Researcher: The target is a bacterial tetratricopeptide repeat protein, possibly a single domain of it: GEALEAFDDVIARLPNLAAAHDLRARTLAALGRHREALRGFERALAIEPRNIEMLCNRGTALSLLDRQEEAIEAFEQGLA

The starting binder is a nanobody: EVQLVESGGGLVQPGGSLTLSCAASGFTISTNALAWYRQAPGKKRELVAYISPDGFTLYMKSVKGRFTISRDNAKNSVYLQMNSLRAEDTAVYYCAAAEFSNNKPYWGQGTLVTVSS

The two are predicted to dock like this:
């Protein structure tokens, strides 16, 4: 809703701000839109590939999509 | 100085139970991700269980339903309850933390769990 519109506005102005992609993805995840959230976390990680929180967020999204081995790999990247 | 100190390992018979504890110092666990890993002799270290700051949990397939990860933010500690233990669970168990604010992982020194008749 309104939060997604606000993040879209930020992203339109600052498309390489990884935090904006991550926060938008977390909003999608809270709404149960896990496939969209995963794509958003992957956009954030394309900008900041070693960000531990974003790796863990991607892992959580993968797990909720029943992609457990990929989720484990994401957590291992963040915790290794 | 950040430290993670595991305890509670030991020798236990198959089918038994054990609780591992990990006390954190030098940082606050409430805003951070926590995990238990294990390493059996001759094998790579593997993720056993993960818990996010807001309580999301994930378990490796072989332990799901038998192990429970939990956190106690007031005691700055993370736990692994291990039930229905099997010989294949024999390993050194490590506590790990991801401190999000400084983008840094931390590891404990490990505690040995031996499951043998």
């Amino acid at each position: 809703g309104e939060a997604l519109e606000a993040f879209d506005d930020v992203i339109a102005r600052l498309p390489n701000l990884a935090a904006a992609h991550d926060l938008r993805a977390r909003t999608l995840a809270a709404l149960g839109r896990h496939r969209e959230a995963l794509r958003g976390f992957e956009r954030a990680l394309a900008i900041e590939p070693r960000n531990i929180e974003m790796l863990c967020n991607r892992g959580t999204a993968l797990s909720l999509l029943d992609r457990q081995e990929e989720a484990i790999e994401a957590f291992e990247q963040g915790l290794a | 100085e950040v430290q993670l100190v595991e305890s509670g390992g030991g020798l236990v018979q198959p089918g038994g139970s054990l609780t591992l504890s990990c006390a954190a110092s030098g940082f606050t666990i409430s805003t951070n991700a926590l995990a238990w890993y294990r390493q059996a002799p001759g094998k790579k270290r593997e993720l056993v269980a993960y818990i996010s700051p807001d309580g999301f949990t994930l378990y490796m397939k072989s332990v799901k339903g038998r192990f429970t990860i939990s956190r106690d933010n007031a005691k700055n500690s993370v736990y692994l309850q291990m039930n229905s233990l099997r010989a294949e669970d024999t390993a050194v168990y490590y506590c790990a933390a991801a401190e999000f604010s400084n983008n840094k992982p931390y590891w404990g020194q490990g505690t040995l769990v031996t499951v043998s008749s």

Where do they meet?

Modeller: On a largely helical patch that includes target I52, C56, I72, F75 and L79, numbering each chain sequentially. The binder's CDR2 presents Y50, F56 and L58. In CDR3, F100 lies against target I52, E53 and C56, while framework Y37 and W107 meet target L79. All structures and binding effects here are predictions, and experiments might show something different.

Researcher: Each step mutates the template, the best binder so far. What does Y50→F + F56→Y do?

Modeller: It is predicted to weaken binding. Without its hydroxyl, residue 50 keeps target C56 and F75 but loses L79, as does binder A98. With a hydroxyl added, residue 56 keeps target T60 but loses S63 and L64. Either mutation could be responsible.

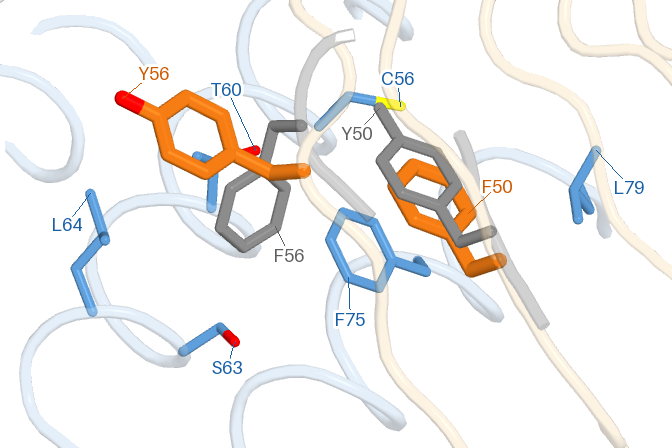
Y50→F + F56→Y near target C56, T60, S63, L64, F75 and L79, with old side chains gray, new ones orange and target residues blue. The close-ups each come from a single predicted structure, whose polar contacts are dashed; the description keeps to bonds found in a majority of the models.

Researcher: And L58→F, in the same loop?

Modeller: Predicted affinity increases, and this becomes the template. Leucine touches target I72 and F75; phenylalanine keeps both and also reaches S63, Q68 and A71. The broader ring probably covers this helical surface better, outweighing binder L47's lost contact with target I72.

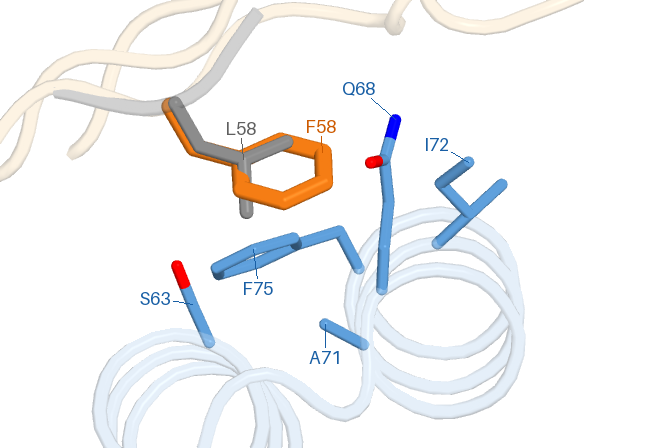
L58→F beside target S63, Q68, A71, I72 and F75.

Researcher: What about F56→T + F58→N?

Modeller: Predicted affinity decreases sharply. T56 retains only target T60. N58 touches target F75 and hydrogen-bonds to S63, but gives up the ring's other contacts, and framework contacts with target F75 and E76 also go. The new hydrogen bond apparently cannot replace the packing of two rings.

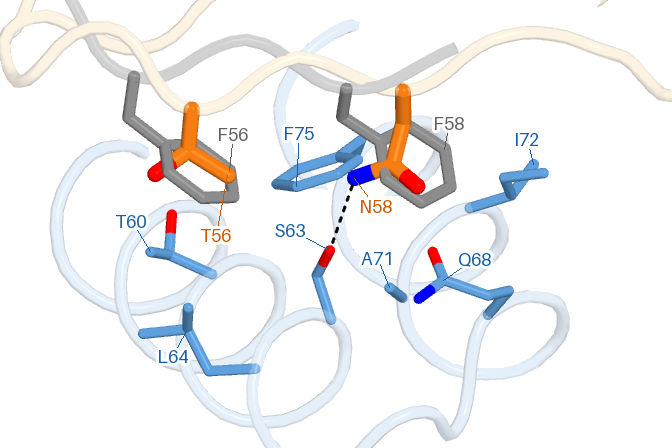
F56→T + F58→N with target T60, S63, L64, I72 and F75.

Researcher: How does S52→A + P105→A fare?

Modeller: The pair is predicted to be beneficial, and both join the template. In CDR3, proline only grazes target I52, L79 and A80, whereas alanine settles against L79. Binder residue 52, in CDR2, has no lasting contact in either form. Closer nonpolar packing is a plausible cause, though neither mutation is tested alone.

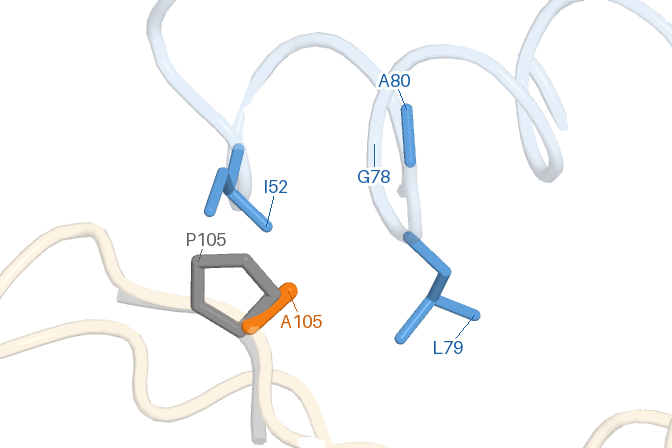
P105→A near target I52, G78, L79 and A80.

Researcher: What happens with A98→L + F100→V in CDR3?

Modeller: Binding is predicted to weaken greatly. In the template, A98 rests on target L79 and F100 covers target I52, E53 and C56. The variant has no reliable binding arrangement, so crowding by leucine and lost coverage with valine are only possibilities.

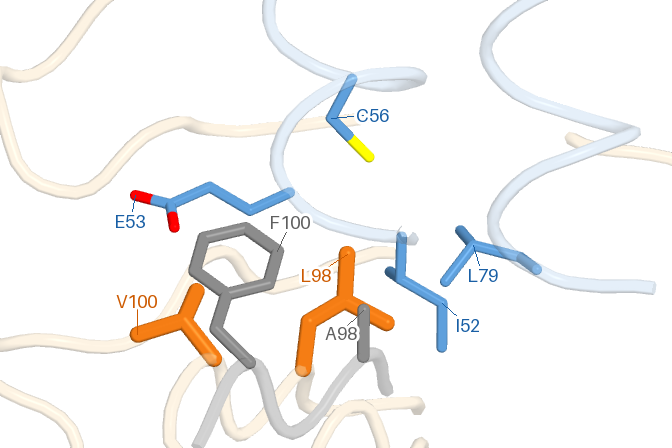
A98→L + F100→V with target I52, E53, C56 and L79.

Researcher: And A97→P?

Modeller: It is predicted to be strongly deleterious. This alanine at the base of CDR3 only brushes target L79, and the variant cannot be placed with confidence. Proline restricts the backbone and removes an amide hydrogen, so it may distort the loop's support.

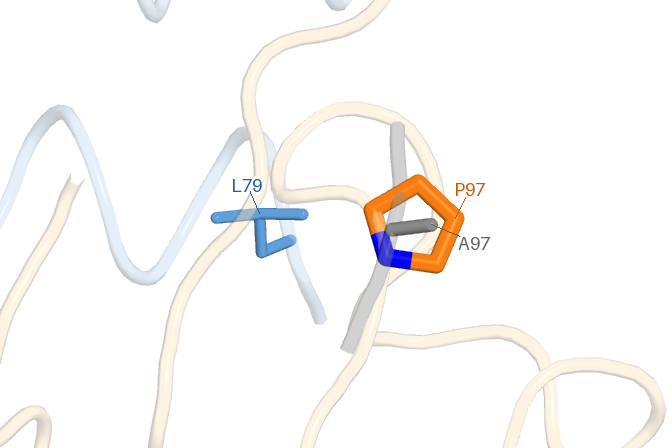
A97→P near target L79, with the variant laid onto the template's pose.

Researcher: What does E99→D + N102→R do?

Modeller: It is predicted to strengthen binding, so both are carried forward. One mutation shortens an acidic side chain and the other adds positive charge, but neither CDR3 position holds a target contact before or after. Binder L47 even loses its packing and backbone hydrogen bond with target E76, and binder Y50 loses target L79. The contacts do not explain this gain.

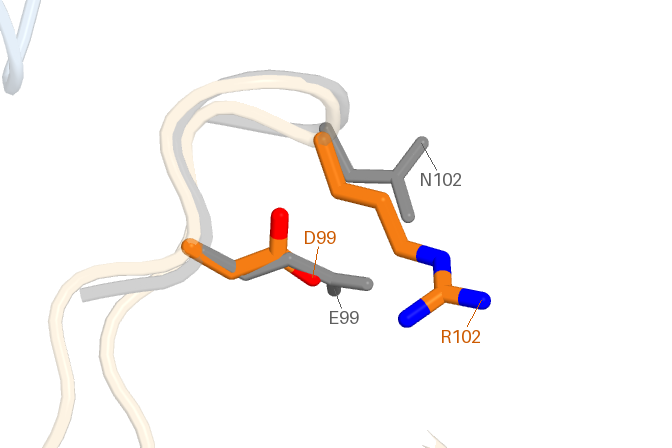
E99→D + N102→R, with no target residue close enough to draw.

Researcher: How about A96→F, at the start of CDR3?

Modeller: There is a large decrease in predicted affinity. The ring presses on target L79, which alanine scarcely reaches, and contacts with target A71 and E76 return elsewhere. However, binder A105 loses its packing on L79, and binder W107 its hydrogen bond to that residue's backbone. The added bulk seems to displace more valuable interactions.

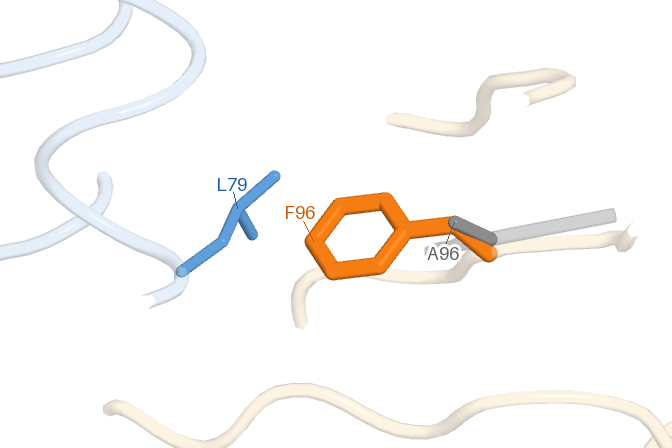
A96→F beside target L79.

Researcher: And F56→Q + A98→V?

Modeller: This step is predicted to weaken binding severely. Polar glutamine replaces the ring on target T60 and L64, while branched valine replaces an alanine lying close to target I52, C56 and L79. No dependable pose emerges, so the new contacts are unknown.

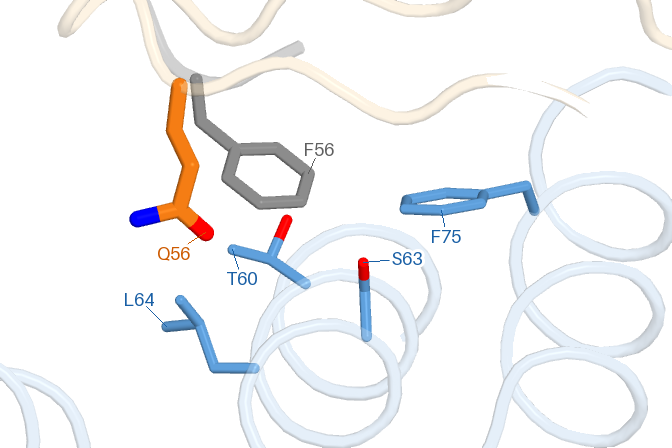
F56→Q with target T60, S63, L64 and F75.

Researcher: What comes of Y50→F + Y59→H in CDR2?

Modeller: Predicted affinity decreases. Residue 50 still meets target C56 and F75, and residue 59 has no persistent contact either way, so the contacts offer no explanation. Both losses involving Y50→F hint that the hydroxyl matters, but each includes another mutation.

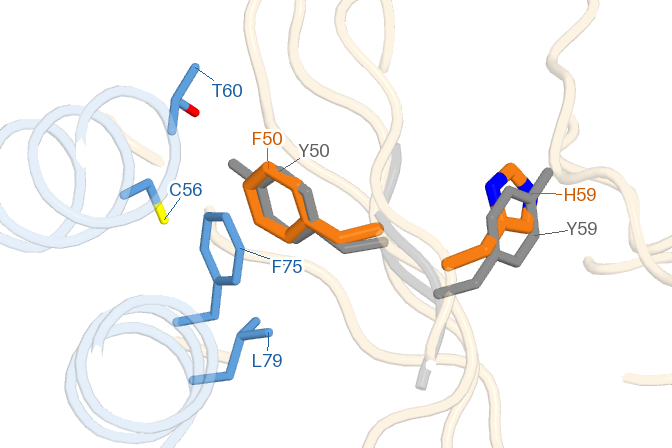
Y50→F + Y59→H near target C56, T60, F75 and L79.

Researcher: What about F56→L + F58→K?

Modeller: The pair is predicted to be highly deleterious. The template's rings span target T60, S63, L64, Q68, I72 and F75, and the variant's position is uncertain. A smaller leucine and a flexible, charged lysine are probably poor substitutes for those flat nonpolar faces.

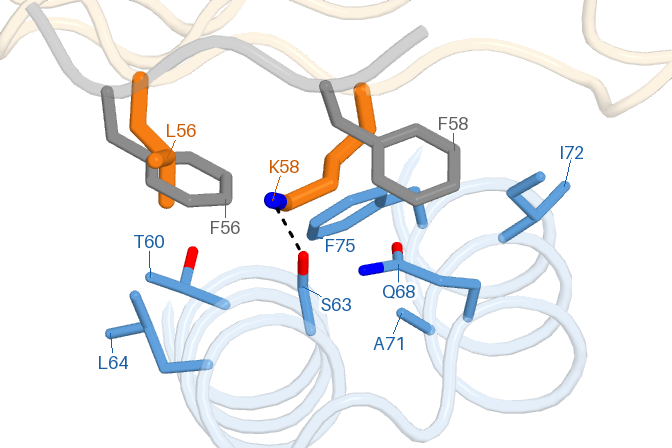
F56→L + F58→K with target T60, S63, L64, Q68, I72 and F75.

Researcher: And F58→I + F100→L?

Modeller: Modelled affinity decreases steeply. These mutations remove the ring beside target I72 and F75 and the ring over target I52, E53 and C56, leaving no trustworthy pose. Both replacements are hydrophobic, which suggests that size and shape also matter in at least one of these places.

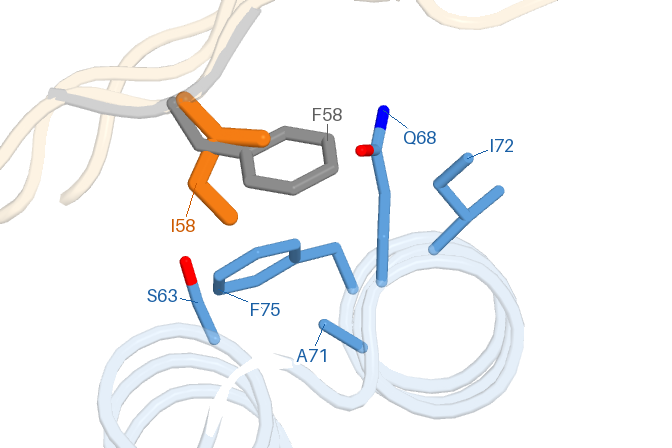
F58→I near target S63, Q68, A71, I72 and F75, with the variant laid onto the template's pose.

Researcher: How does Y50→I fare?

Modeller: It is predicted to weaken binding substantially. Isoleucine keeps target F75 but loses C56, and binder W107 stops packing against target L79. The shorter, branched side chain seems unable to bridge C56 and F75 as tyrosine does.

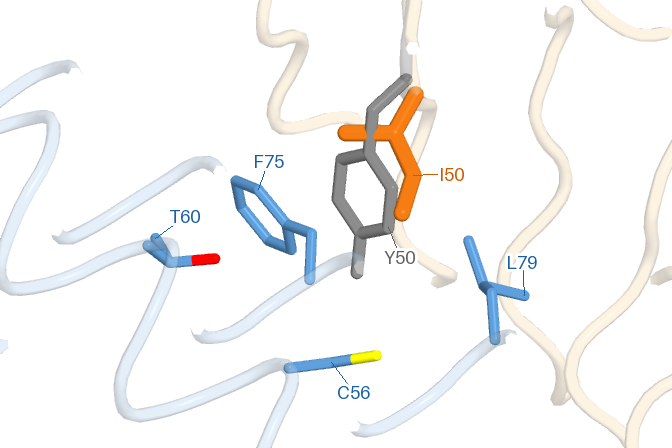
Y50→I with target C56, T60, F75 and L79.

Researcher: What does I29→V do in CDR1?

Modeller: It is predicted to be neutral, and the template keeps isoleucine. Neither side chain engages the target consistently, which fits the small effect of trimming a carbon here.

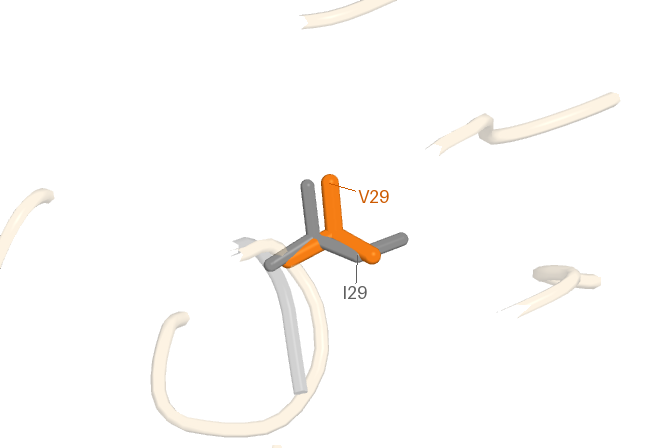
I29→V, with no target residue near enough to show.

Researcher: And A98→G + F100→L?

Modeller: Predicted affinity decreases greatly. Glycine skims target I52 and L79, and leucine keeps target I52 and E53, but neither reaches C56 any longer. Binder W107 loses its packing on target L79, although Y50 gains that contact and F58 gains target A71. Reduced coverage of C56, a more flexible loop, or both could account for the loss.

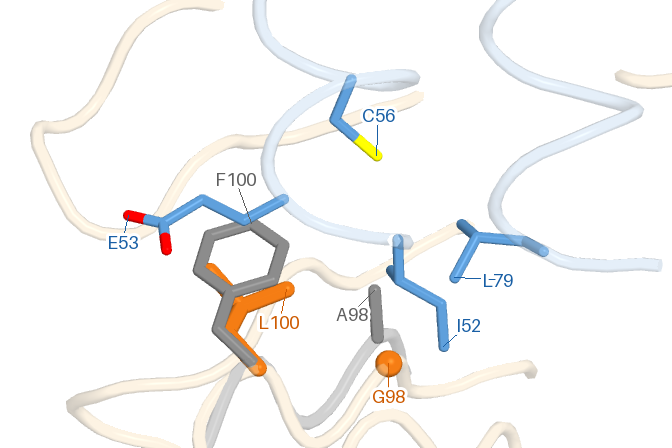
A98→G + F100→L beside target I52, E53, C56 and L79.

Researcher: What about F100→N?

Modeller: That mutation is predicted to be deleterious. Asparagine retains target E53 but lets go of I52 and C56. Since nothing else is mutated, this supports the idea that the ring contributes by covering those nonpolar residues.

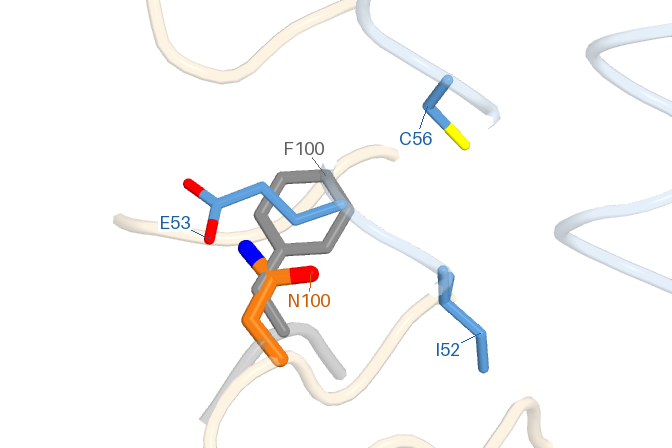
F100→N with target I52, E53 and C56.

Researcher: What happens with Y50→F + A105→F?

Modeller: Binding is predicted to weaken markedly. Residue 50 keeps target C56 and F75, and residue 105 still touches target L79, but binder W107 loses its hydrogen bond to the L79 backbone. This resembles A96→F and may reflect crowding, though the missing hydroxyl could contribute.

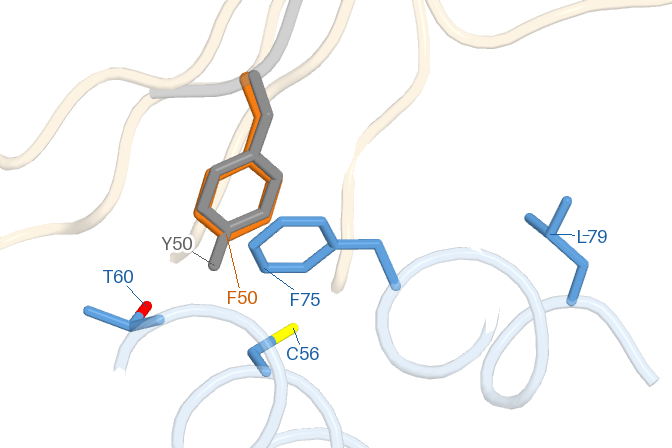
Y50→F near target C56, T60, F75 and L79.

Researcher: And F58→L + D99→L?

Modeller: Computed affinity decreases sharply. Leucine at 58 holds only target F75, giving up S63, Q68 and I72, while residue 99 still has no stable contact. That agrees with the earlier preference for F58, but removing the loop's acidic residue may add to the cost.

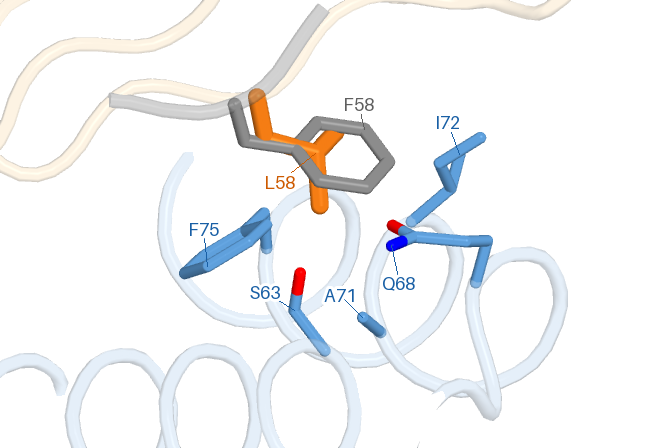
F58→L beside target S63, Q68, A71, I72 and F75.

Researcher: How about A35→L + A96→Y?

Modeller: Together they are predicted to be strongly deleterious. Both alanines, in CDR1 and CDR3 respectively, lightly touch target L79. The variant yields no convincing complex, perhaps because the larger side chains fill the space that L79 needs.

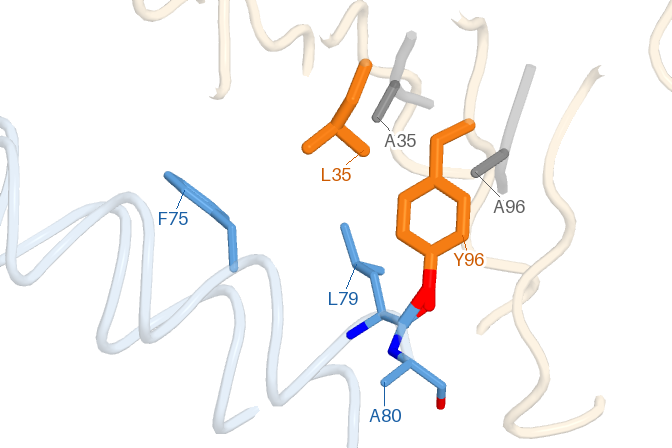
A35→L + A96→Y with target F75, L79 and A80.

Researcher: Which design is best overall?

Modeller: The template carrying S52→A + L58→F + E99→D + N102→R + P105→A. Its predicted binding is far stronger than the starting nanobody's, and its interface is modelled with confidence.

Its sequence is: EVQLVESGGGLVQPGGSLTLSCAASGFTISTNALAWYRQAPGKKRELVAYIAPDGFTFYMKSVKGRFTISRDNAKNSVYLQMNSLRAEDTAVYYCAAADFSRNKAYWGQGTLVTVSS

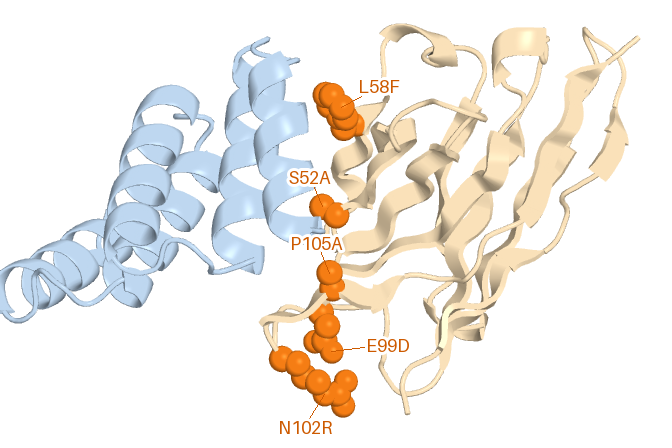
The whole final complex, with the target pale blue, the binder pale orange and side chains that differ from the start as orange spheres.

Researcher: What does this target want from a binder?

Modeller: The predictions favor aromatic side chains across its helices: Y50 on target C56 and F75; F58 on target S63, Q68, I72 and F75; and F100 on target I52, E53 and C56. Single mutations support each of those choices. F56, on target T60 and L64, also looks worth keeping, though it is only ever changed in pairs.

Around target L79, they favor alanine at binder positions 35, 96, 97, 98 and 105, probably leaving room for that leucine and for W107 to hydrogen-bond to its backbone. Only 96 and 97 are tested alone. Binder N103 adds hydrogen bonds to the backbone of target R50 and I52, and framework Y37, L47 and K61 add packing, all untested by mutation. D99 and R102 are favored as a pair for reasons the contacts do not reveal.

The predictions argue against swapping the interface rings for aliphatic or small polar residues, putting proline at 97, or adding bulk around target L79, even when that bulk makes a new contact.